The binder covered a patch of ribonuclease T1 made mostly of loops, rich in glycine, asparagine and aromatic side chains, with a glutamate and an arginine contributed by the strands. No binding was measured, so the structures and outcomes described here are all computed predictions.

Target sequence: MQFTALFLSLVAVASAAPTELLSRDATTCGTVYYSASQVDSASQAACQYVQNGGTAGGSTYPHKYNNYEGFDFPVNGPYYEFPIKSGGAYTGGSPGADRVVINGNCDEAGVITHRGASGNNFVGCSGTS

Starting minibinder, 63 residues: QNNQMDIDDVEQMVRRIFDRLELEVEENGDGEDKKEISKLLQSLRKIALKIVKKIFKMMQQQQ

A model of the two together, with the target as the first chain:
């Protein structure tokens, strides 16, 4: 009967990844504030789904956004919309009123909302026009 | 009326209707009814989009 119990092995050096500059400013949708990191986190989640061809949970997000409102995005389409929520990344369920918009290259285009829009339309959150 | 609406336009209209309905449930619903109705709306959205896609495929087979 031979055994050697090894009780170690935890030098997992989590490399401190360089802090990436956030590519988006903070925004306010109606009265709801989202920090730059919340916008970036939602956009990164949308990007992963777009690139993998999937959706969050059992939802229909992300999907193409046709820009009928005519927002002047600083990046070219095609565009995709994905929910942004204050409580963390959207993983399915009720989408709420607010969306990040990215393009097929995962560039952040803007943030839009149903809050304060007439009917079923979108208006821009602060910084999206 | 001549329109050049493509499938992306129709699908977006459908999604916006369901966005509105889910917002109404979120703002006016309570507890367990809110969650149940939201789940039903999410399922119905998927069905509606499937129907739209099937209709467009039938129309593209015009003879």
């Amino acid at each position: 009967m031979q055994f050697t119990a090894l009780f170690l092995s935890l030098v997992a050096v989590a490399s401190a990844a360089p802090t990436e500059l956030l590519s988006r400013d903070a925004t306010t949708c109606g009265t709801v504030y989202y920090s730059a990191s919340q916008v970036d986190s939602a956009s990164q989640a949308a990007c992963q789904y777009v690139q993998n061809g999937g959706t969050a949970g059992g939802s229909t997000y992300p999907h193409k956004y046709n820009n009928y409102e005519g927002f002047d995005f600083p990046v070219n389409g095609p565009y995709y919309e994905f929910p942004i929520k204050s409580g963390g990344a959207y993983t399915g369920g009720s989408p709420g009123a607010d969306r990040v918009v990215i393009n097929g290259n995962c560039d952040e285009a803007g943030v839009i909302t149903h809050r304060g829009a007439s009917g079923n339309n979108f208006v821009g959150c602060s910084g999206t026009s | 009326q001549n329109n050049q609406m493509d499938i992306d336009d129709v699908e977006q209209m459908v999604r916006r209707i369901f966005d509105r309905l889910e917002l109404e449930v979120e703002e006016n619903g309570d507890g367990e009814d809110k969650k149940e109705i939201s789940k039903l709306l999410q399922s119905l959205r998927k069905i509606a989009l499937k129907i739209v896609k099937k209709i467009f495929k039938m129309m593209q087979q015009q003879q």

The binder's first helix made most of the starting contacts. Its D9 and Q12 hydrogen-bonded to target N66, R15 to target H63, and R20 to the backbone of target G119. Its R16 and D19 formed salt bridges with target E69 and R99, respectively. The second helix rested against the target around G58 to Y61 and at G93. This starting design served as the first lead.

The first design combined Q12S, R16Y, E22Y and R45Y, and it came out behind in the prediction. Binder R16 had paired with target E69, and binder R45 had hydrogen-bonded to target Y61. The variant could not be placed reliably, so what the new side chains did was unknown.

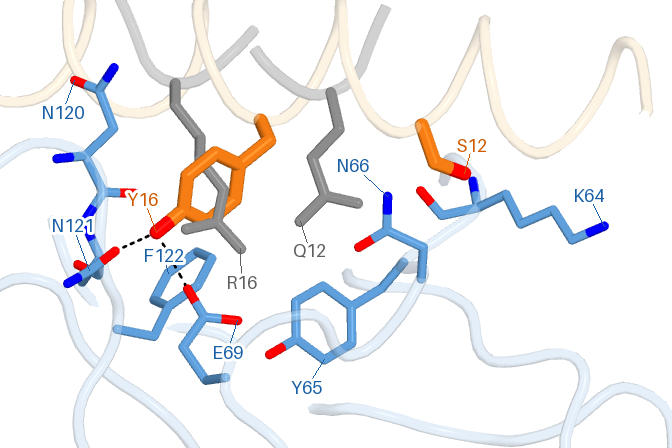
R16Y and Q12S near target Y65, N66, E69 and F122, with old side chains in gray, new ones in orange and target residues in blue. These views use one predicted model apiece and draw its polar contacts as dashes; some don't hold up in repeat predictions, and the text doesn't count them.

Predicted affinity also decreased with R16A, E22I, L23P and R45K. Binder L23 had lain against target G96, A97 and H114, and no dependable binding position emerged for the variant. Proline lacks the backbone NH a helix needs, making it a plausible but untested culprit.

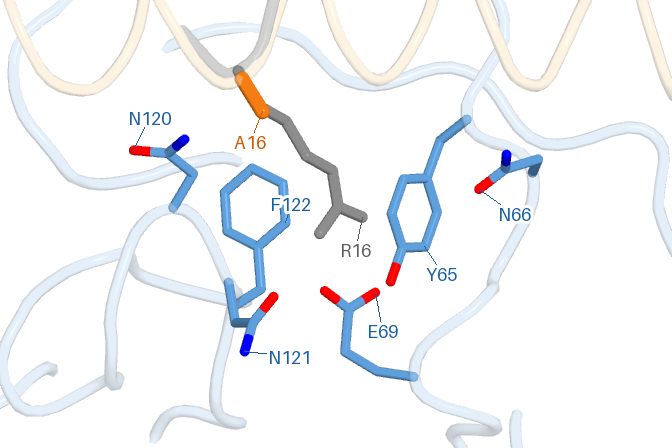
R16A near target E69, N120 and F122, with the variant overlaid on the earlier design's pose.

K34G alone was predicted to be tolerated but brought no gain, so it was not kept. Neither residue at this second-helix position made lasting contact with the target. Binder L23 lost its contact with target G96, at no apparent cost.

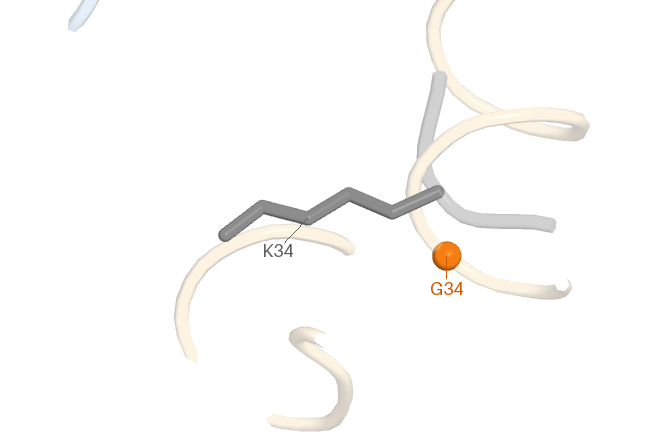
K34G, with no target residue near enough to draw.

A design carrying D9E, R16G, E22K and L23V was predicted to be damaging. Glycine removed the side chain that had reached target E69, N120 and F122, and both glycine and valine suit helices poorly. Either effect might have mattered, but the modelled complex was too uncertain to tell.

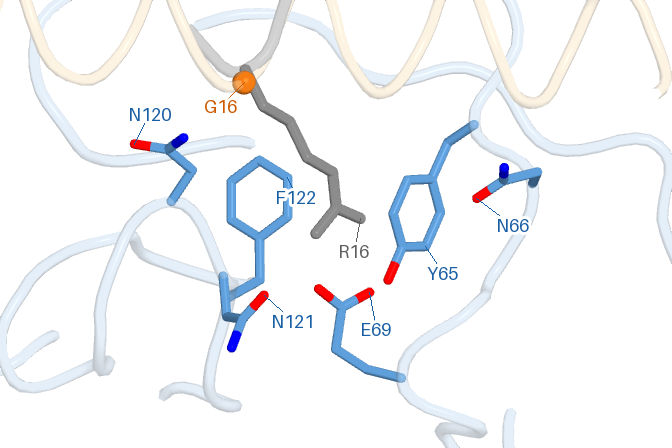
R16G beside target E69, N120 and F122, with the variant superimposed on the earlier pose.

With Q12M, R20K, L23R and S38R, predicted affinity decreased. Methionine could not reproduce the side-chain hydrogen bonding of binder Q12 to target N66, and arginine put a charge where leucine had met target G96 and A97. These remained chemical guesses, since the variant found no convincing position on the target.

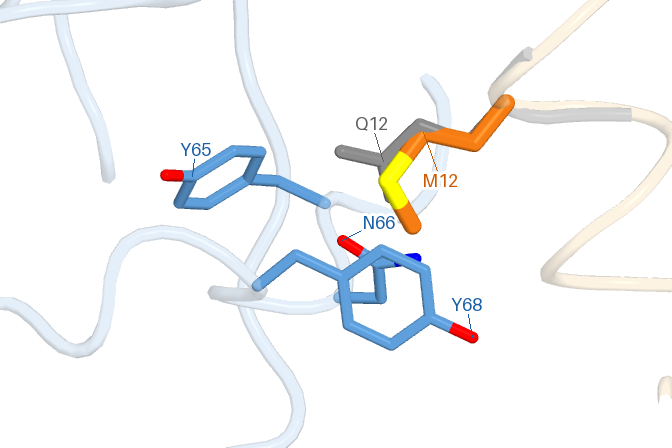
Q12M near target Y65, N66 and Y68, with the variant laid over the earlier pose.

The single substitution E26R came out behind in the prediction. Binder E26 had only grazed target S94 and G96, yet reversing its charge left the binder's placement in doubt. Such slight contacts did not explain the result.

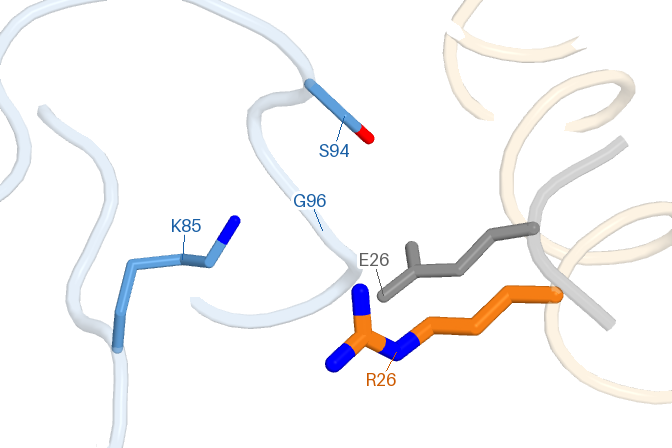
E26R with target K85, S94 and G96.

K46M left predicted affinity essentially unchanged and was not carried forward. The lysine had hydrogen-bonded to the backbone of target G58, whereas methionine only brushed G58 and S59. Elsewhere, binder R16 and R20 gained hydrogen bonds to the target backbone while binder D19 lost its bond to target Y61, so gains and losses may have cancelled.

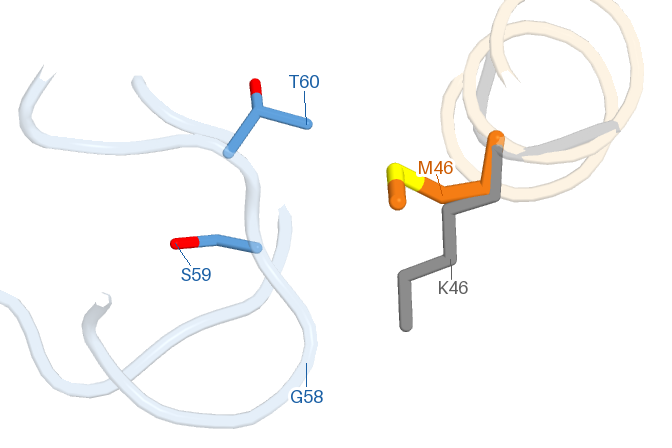
K46M beside target G58, S59 and T60, with the old binder overlaid on the new pose.

D19Y, also tried alone, was predicted to be damaging. The aspartate had formed a salt bridge with target R99 and hydrogen bonds with target Y61 and H114, despite the nearby negative charge of target E81. With tyrosine there was no trustworthy model of the complex. A bulky neutral ring was probably a poor replacement for a compact carboxylate among these polar partners.

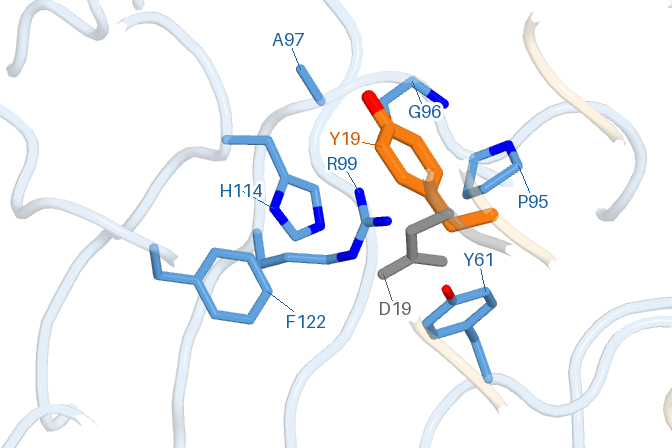
D19Y among target Y61, R99, H114 and F122.

Next came D9E, E22Q, Q42Y and L49N, which together fell behind in the prediction. On the second helix, binder Q42 had rested on target G93 and binder L49 on target T60. Enlarging one and making the other polar may have spoiled that fit, though the new arrangement was too uncertain to check.

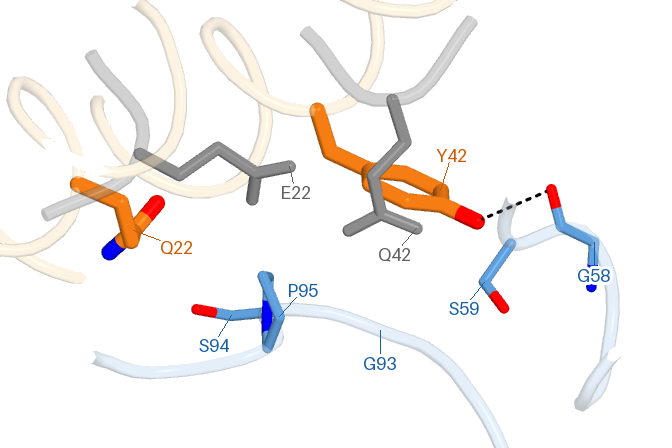
Q42Y and E22Q near target G58, G93, S94 and P95.

Q12E was predicted to be tolerated, leaving the starting design as the current lead. The glutamine's packing against target Y65 and N66 and its hydrogen bonds to N66 disappeared, and the glutamate sat near the like charge of target E81. That so unfavorable-looking a change was neutral suggested those contacts were dispensable.

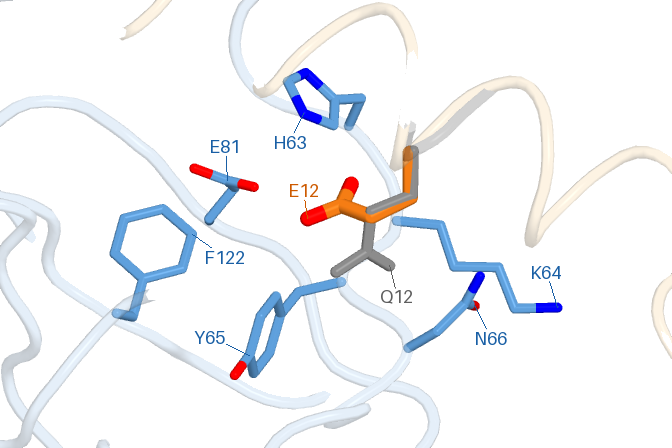
Q12E with target Y65, N66 and E81.

With R15Q, predicted affinity increased greatly, and this design became the current lead. Arginine at this first-helix position had hydrogen-bonded to and lain against target H63. Glutamine kept both interactions and added a hydrogen bond to target T60, while neighboring binder R16 gained one to the backbone of target N120. A shorter amide, able both to donate and to accept hydrogen bonds, apparently suited this loop better. The N120 bond had also appeared with K46M, so it was unlikely to explain the gain by itself.

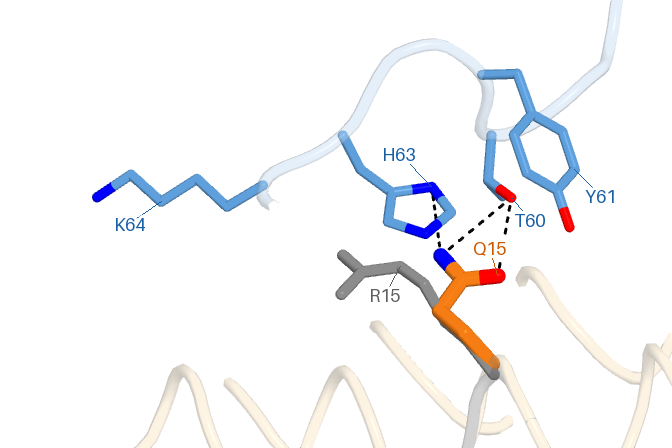
R15Q beside target T60, Y61, H63 and K64.

On that background, Q15S, R16H, I17N and S38N came out far behind in the prediction. The complex could not be modelled with any certainty. Serine may have been too short to span target T60 and H63, and histidine would hardly match arginine's reach toward target E69, but neither substitution was isolated.

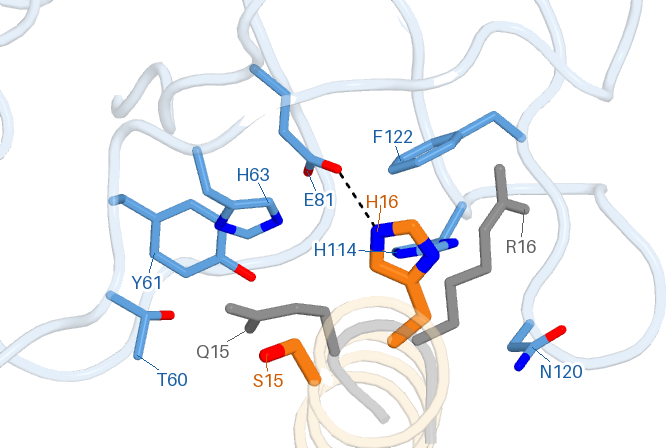
R16H and Q15S near target T60, H63, N120 and F122.

The combination of D9Q, R16Q, R20M and Q42S was predicted to be tolerated, and the current lead stayed in place. Binder Q16 replaced the salt bridge to target E69 with a hydrogen bond and still touched target N120 and F122. Binder M20 traded the bond to target G119 for packing against target H114 and N120. Binder Q9 stayed with target Y68, while S42 lost contact with target G93. A positive charge at binder position 16 thus appeared unnecessary in this setting.

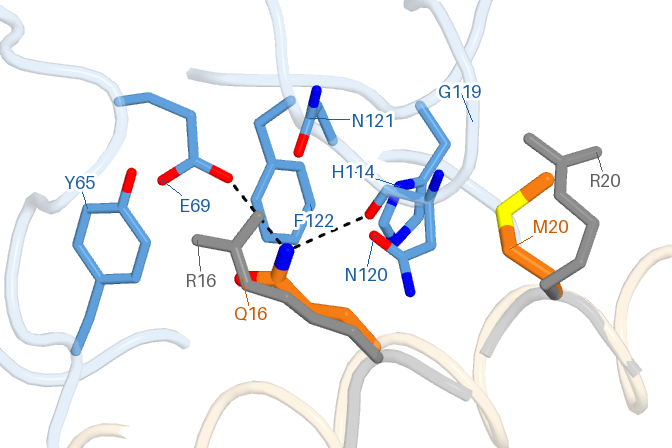
R16Q and R20M with target E69, H114, N120 and F122.

Q15S, R16Y, E26I and R45E together decreased predicted affinity sharply. They replaced the binder side chains that had hydrogen-bonded to target T60, H63 and Y61 and paired with target E69. Disturbing both helices at once may have been too much, although no reliable structure was available to show how.

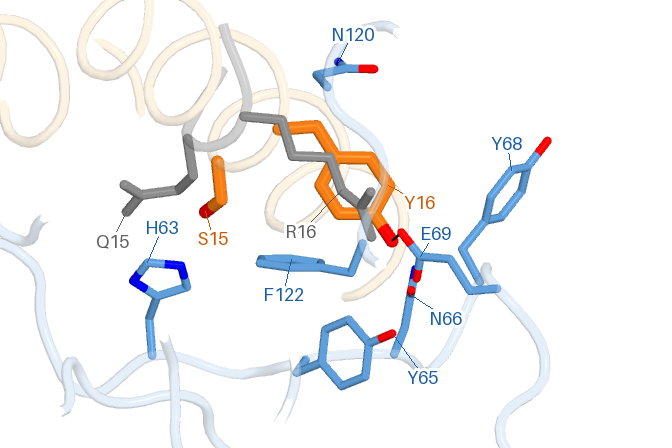
R16Y and Q15S near target H63, Y68, E69 and F122.

Another design, with Q15T, L23N, E26Y and R45V, was predicted to be severely damaging. Its position on the target was unresolved. Threonine and valine are short and branched, so they plausibly fell short of target H63 and Y61, and asparagine offered less nonpolar surface than leucine to target A97 and H114.

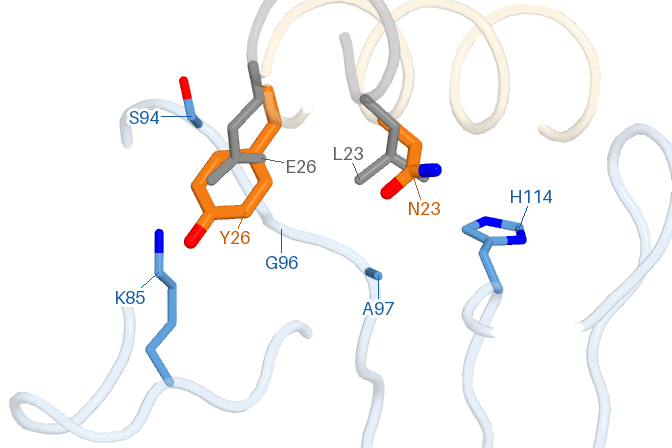
L23N and E26Y beside target S94, G96, A97 and H114.

D9E, Q12D, I17T and R20M were jointly predicted to be advantageous, and all four joined R15Q in the current lead. Binder E9 now leaned on target Y68 instead of hydrogen-bonding to it, and D12 left target Y65 and N66 for the same tyrosine. Binder T17 made no lasting contact where isoleucine had skimmed target N120. Binder M20 again exchanged the backbone bond to target G119 for contact with target H114 and N120, a reasonable role for a flexible nonpolar chain. No substitution could be credited alone, and both D9E and R20M had appeared in designs that brought no gain.

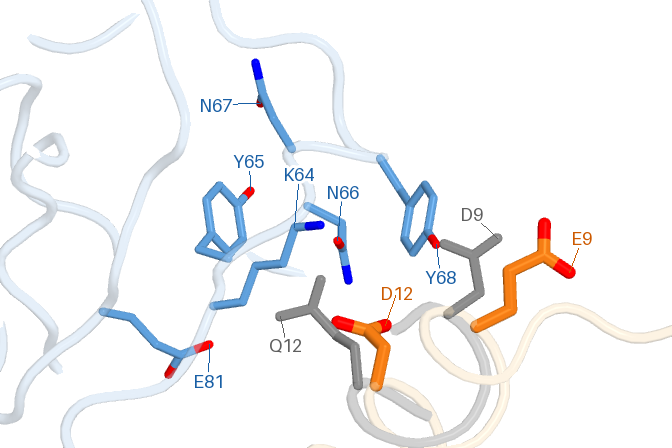
Q12D and D9E near target K64, Y65, N66 and Y68.

K35R made no appreciable difference to predicted affinity and was not retained. It preserved the charge at a second-helix position where neither side chain held on to the target.

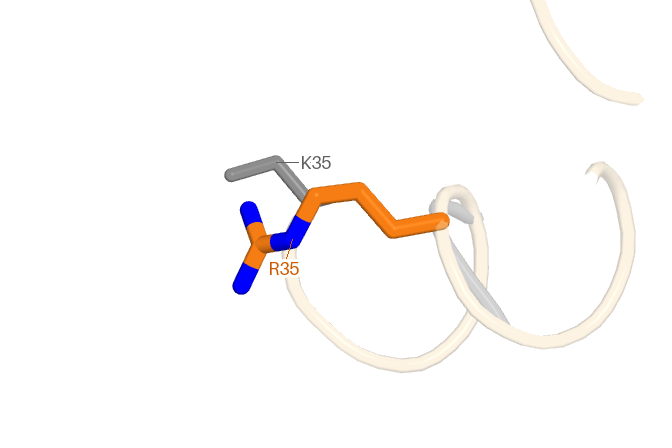
K35R, with no target residue within drawing range.

The design with D12N, D19N, M20I and K46R came out far behind in the prediction. Binder N19 kept the hydrogen bonds to target Y61 and H114 but lost the salt bridge to target R99. Binder N12 shifted to the backbone of target K64 and N66, and neither it nor binder E9 still rested on target Y68. Binder I20 and R46 largely preserved their predecessors' contacts. The lost salt bridge was a likely cause, consistent with D19Y, but the lost Y68 packing could also have contributed.

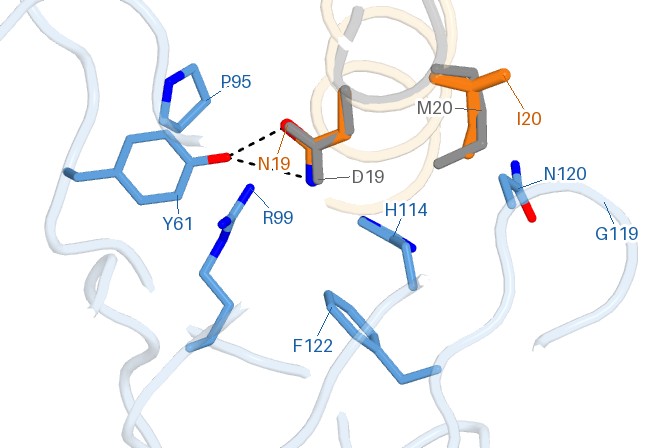
D19N and M20I among target Y61, R99, H114 and N120.

With D8E, E9D, R16Y and E22A, predicted affinity decreased steeply. Binder E8 lost the salt bridge that D8 had made with target K64, D9 returned to hydrogen-bonding with target Y68, and A22 scarcely reached target P95, where glutamate had packed. Binder Y16 hydrogen-bonded to target E69 and touched N121 and F122, but gave up the salt bridge and the contacts with target N120. The tolerated Q16 had kept those N120 contacts, so their loss may have mattered more than the charge, though the accompanying substitutions clouded the comparison.

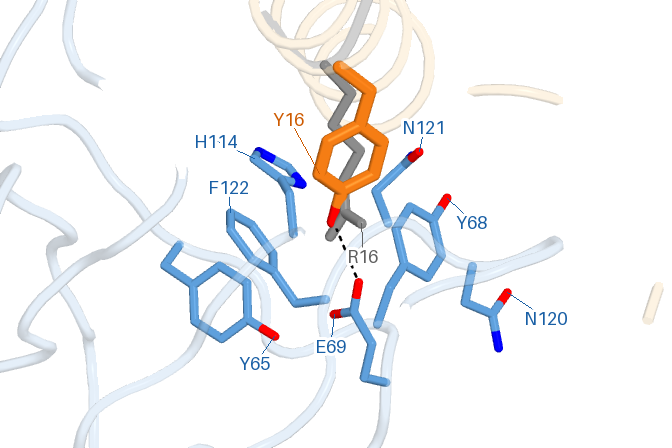
R16Y with target E69, N120, N121 and F122.

The best design overall carried D9E, Q12D, R15Q, I17T and R20M. It came out far ahead of the start in the prediction, with a confidently modelled interface.

Its sequence: QNNQMDIDEVEDMVQRTFDMLELEVEENGDGEDKKEISKLLQSLRKIALKIVKKIFKMMQQQQ

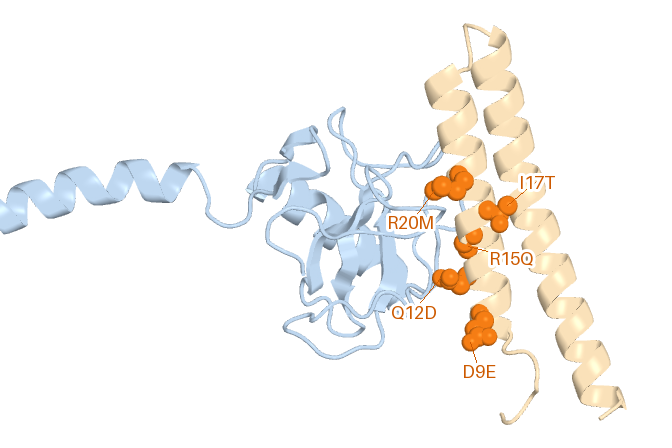
The whole final complex, with the target in pale blue, the binder in pale orange and side chains that differ from the start as orange spheres.

Against this target, the predictions favored a first helix with a well-fitted polar center. The clearest cases, each backed by a single substitution, were glutamine at binder position 15, spanning target T60 and H63, and aspartate at 19, engaging target R99, Y61 and H114. Position 16 appeared to need a long, flexible polar side chain, arginine or glutamine, reaching both target E69 and N120.

With weaker support from combined substitutions, the predictions favored binder M20 and L23 packed around target H114, binder E9 and D12 against target Y68, binder D8 paired with target K64, and binder R45 on target T60 and Y61. Binder positions 34, 35 and 46 accepted the single substitutions tried. The predictions argued against a bulky or neutral residue at binder position 19 and arginine at 26, and, less directly, against short side chains at 15, small or aromatic ones at 16, and replacing L23 or R45.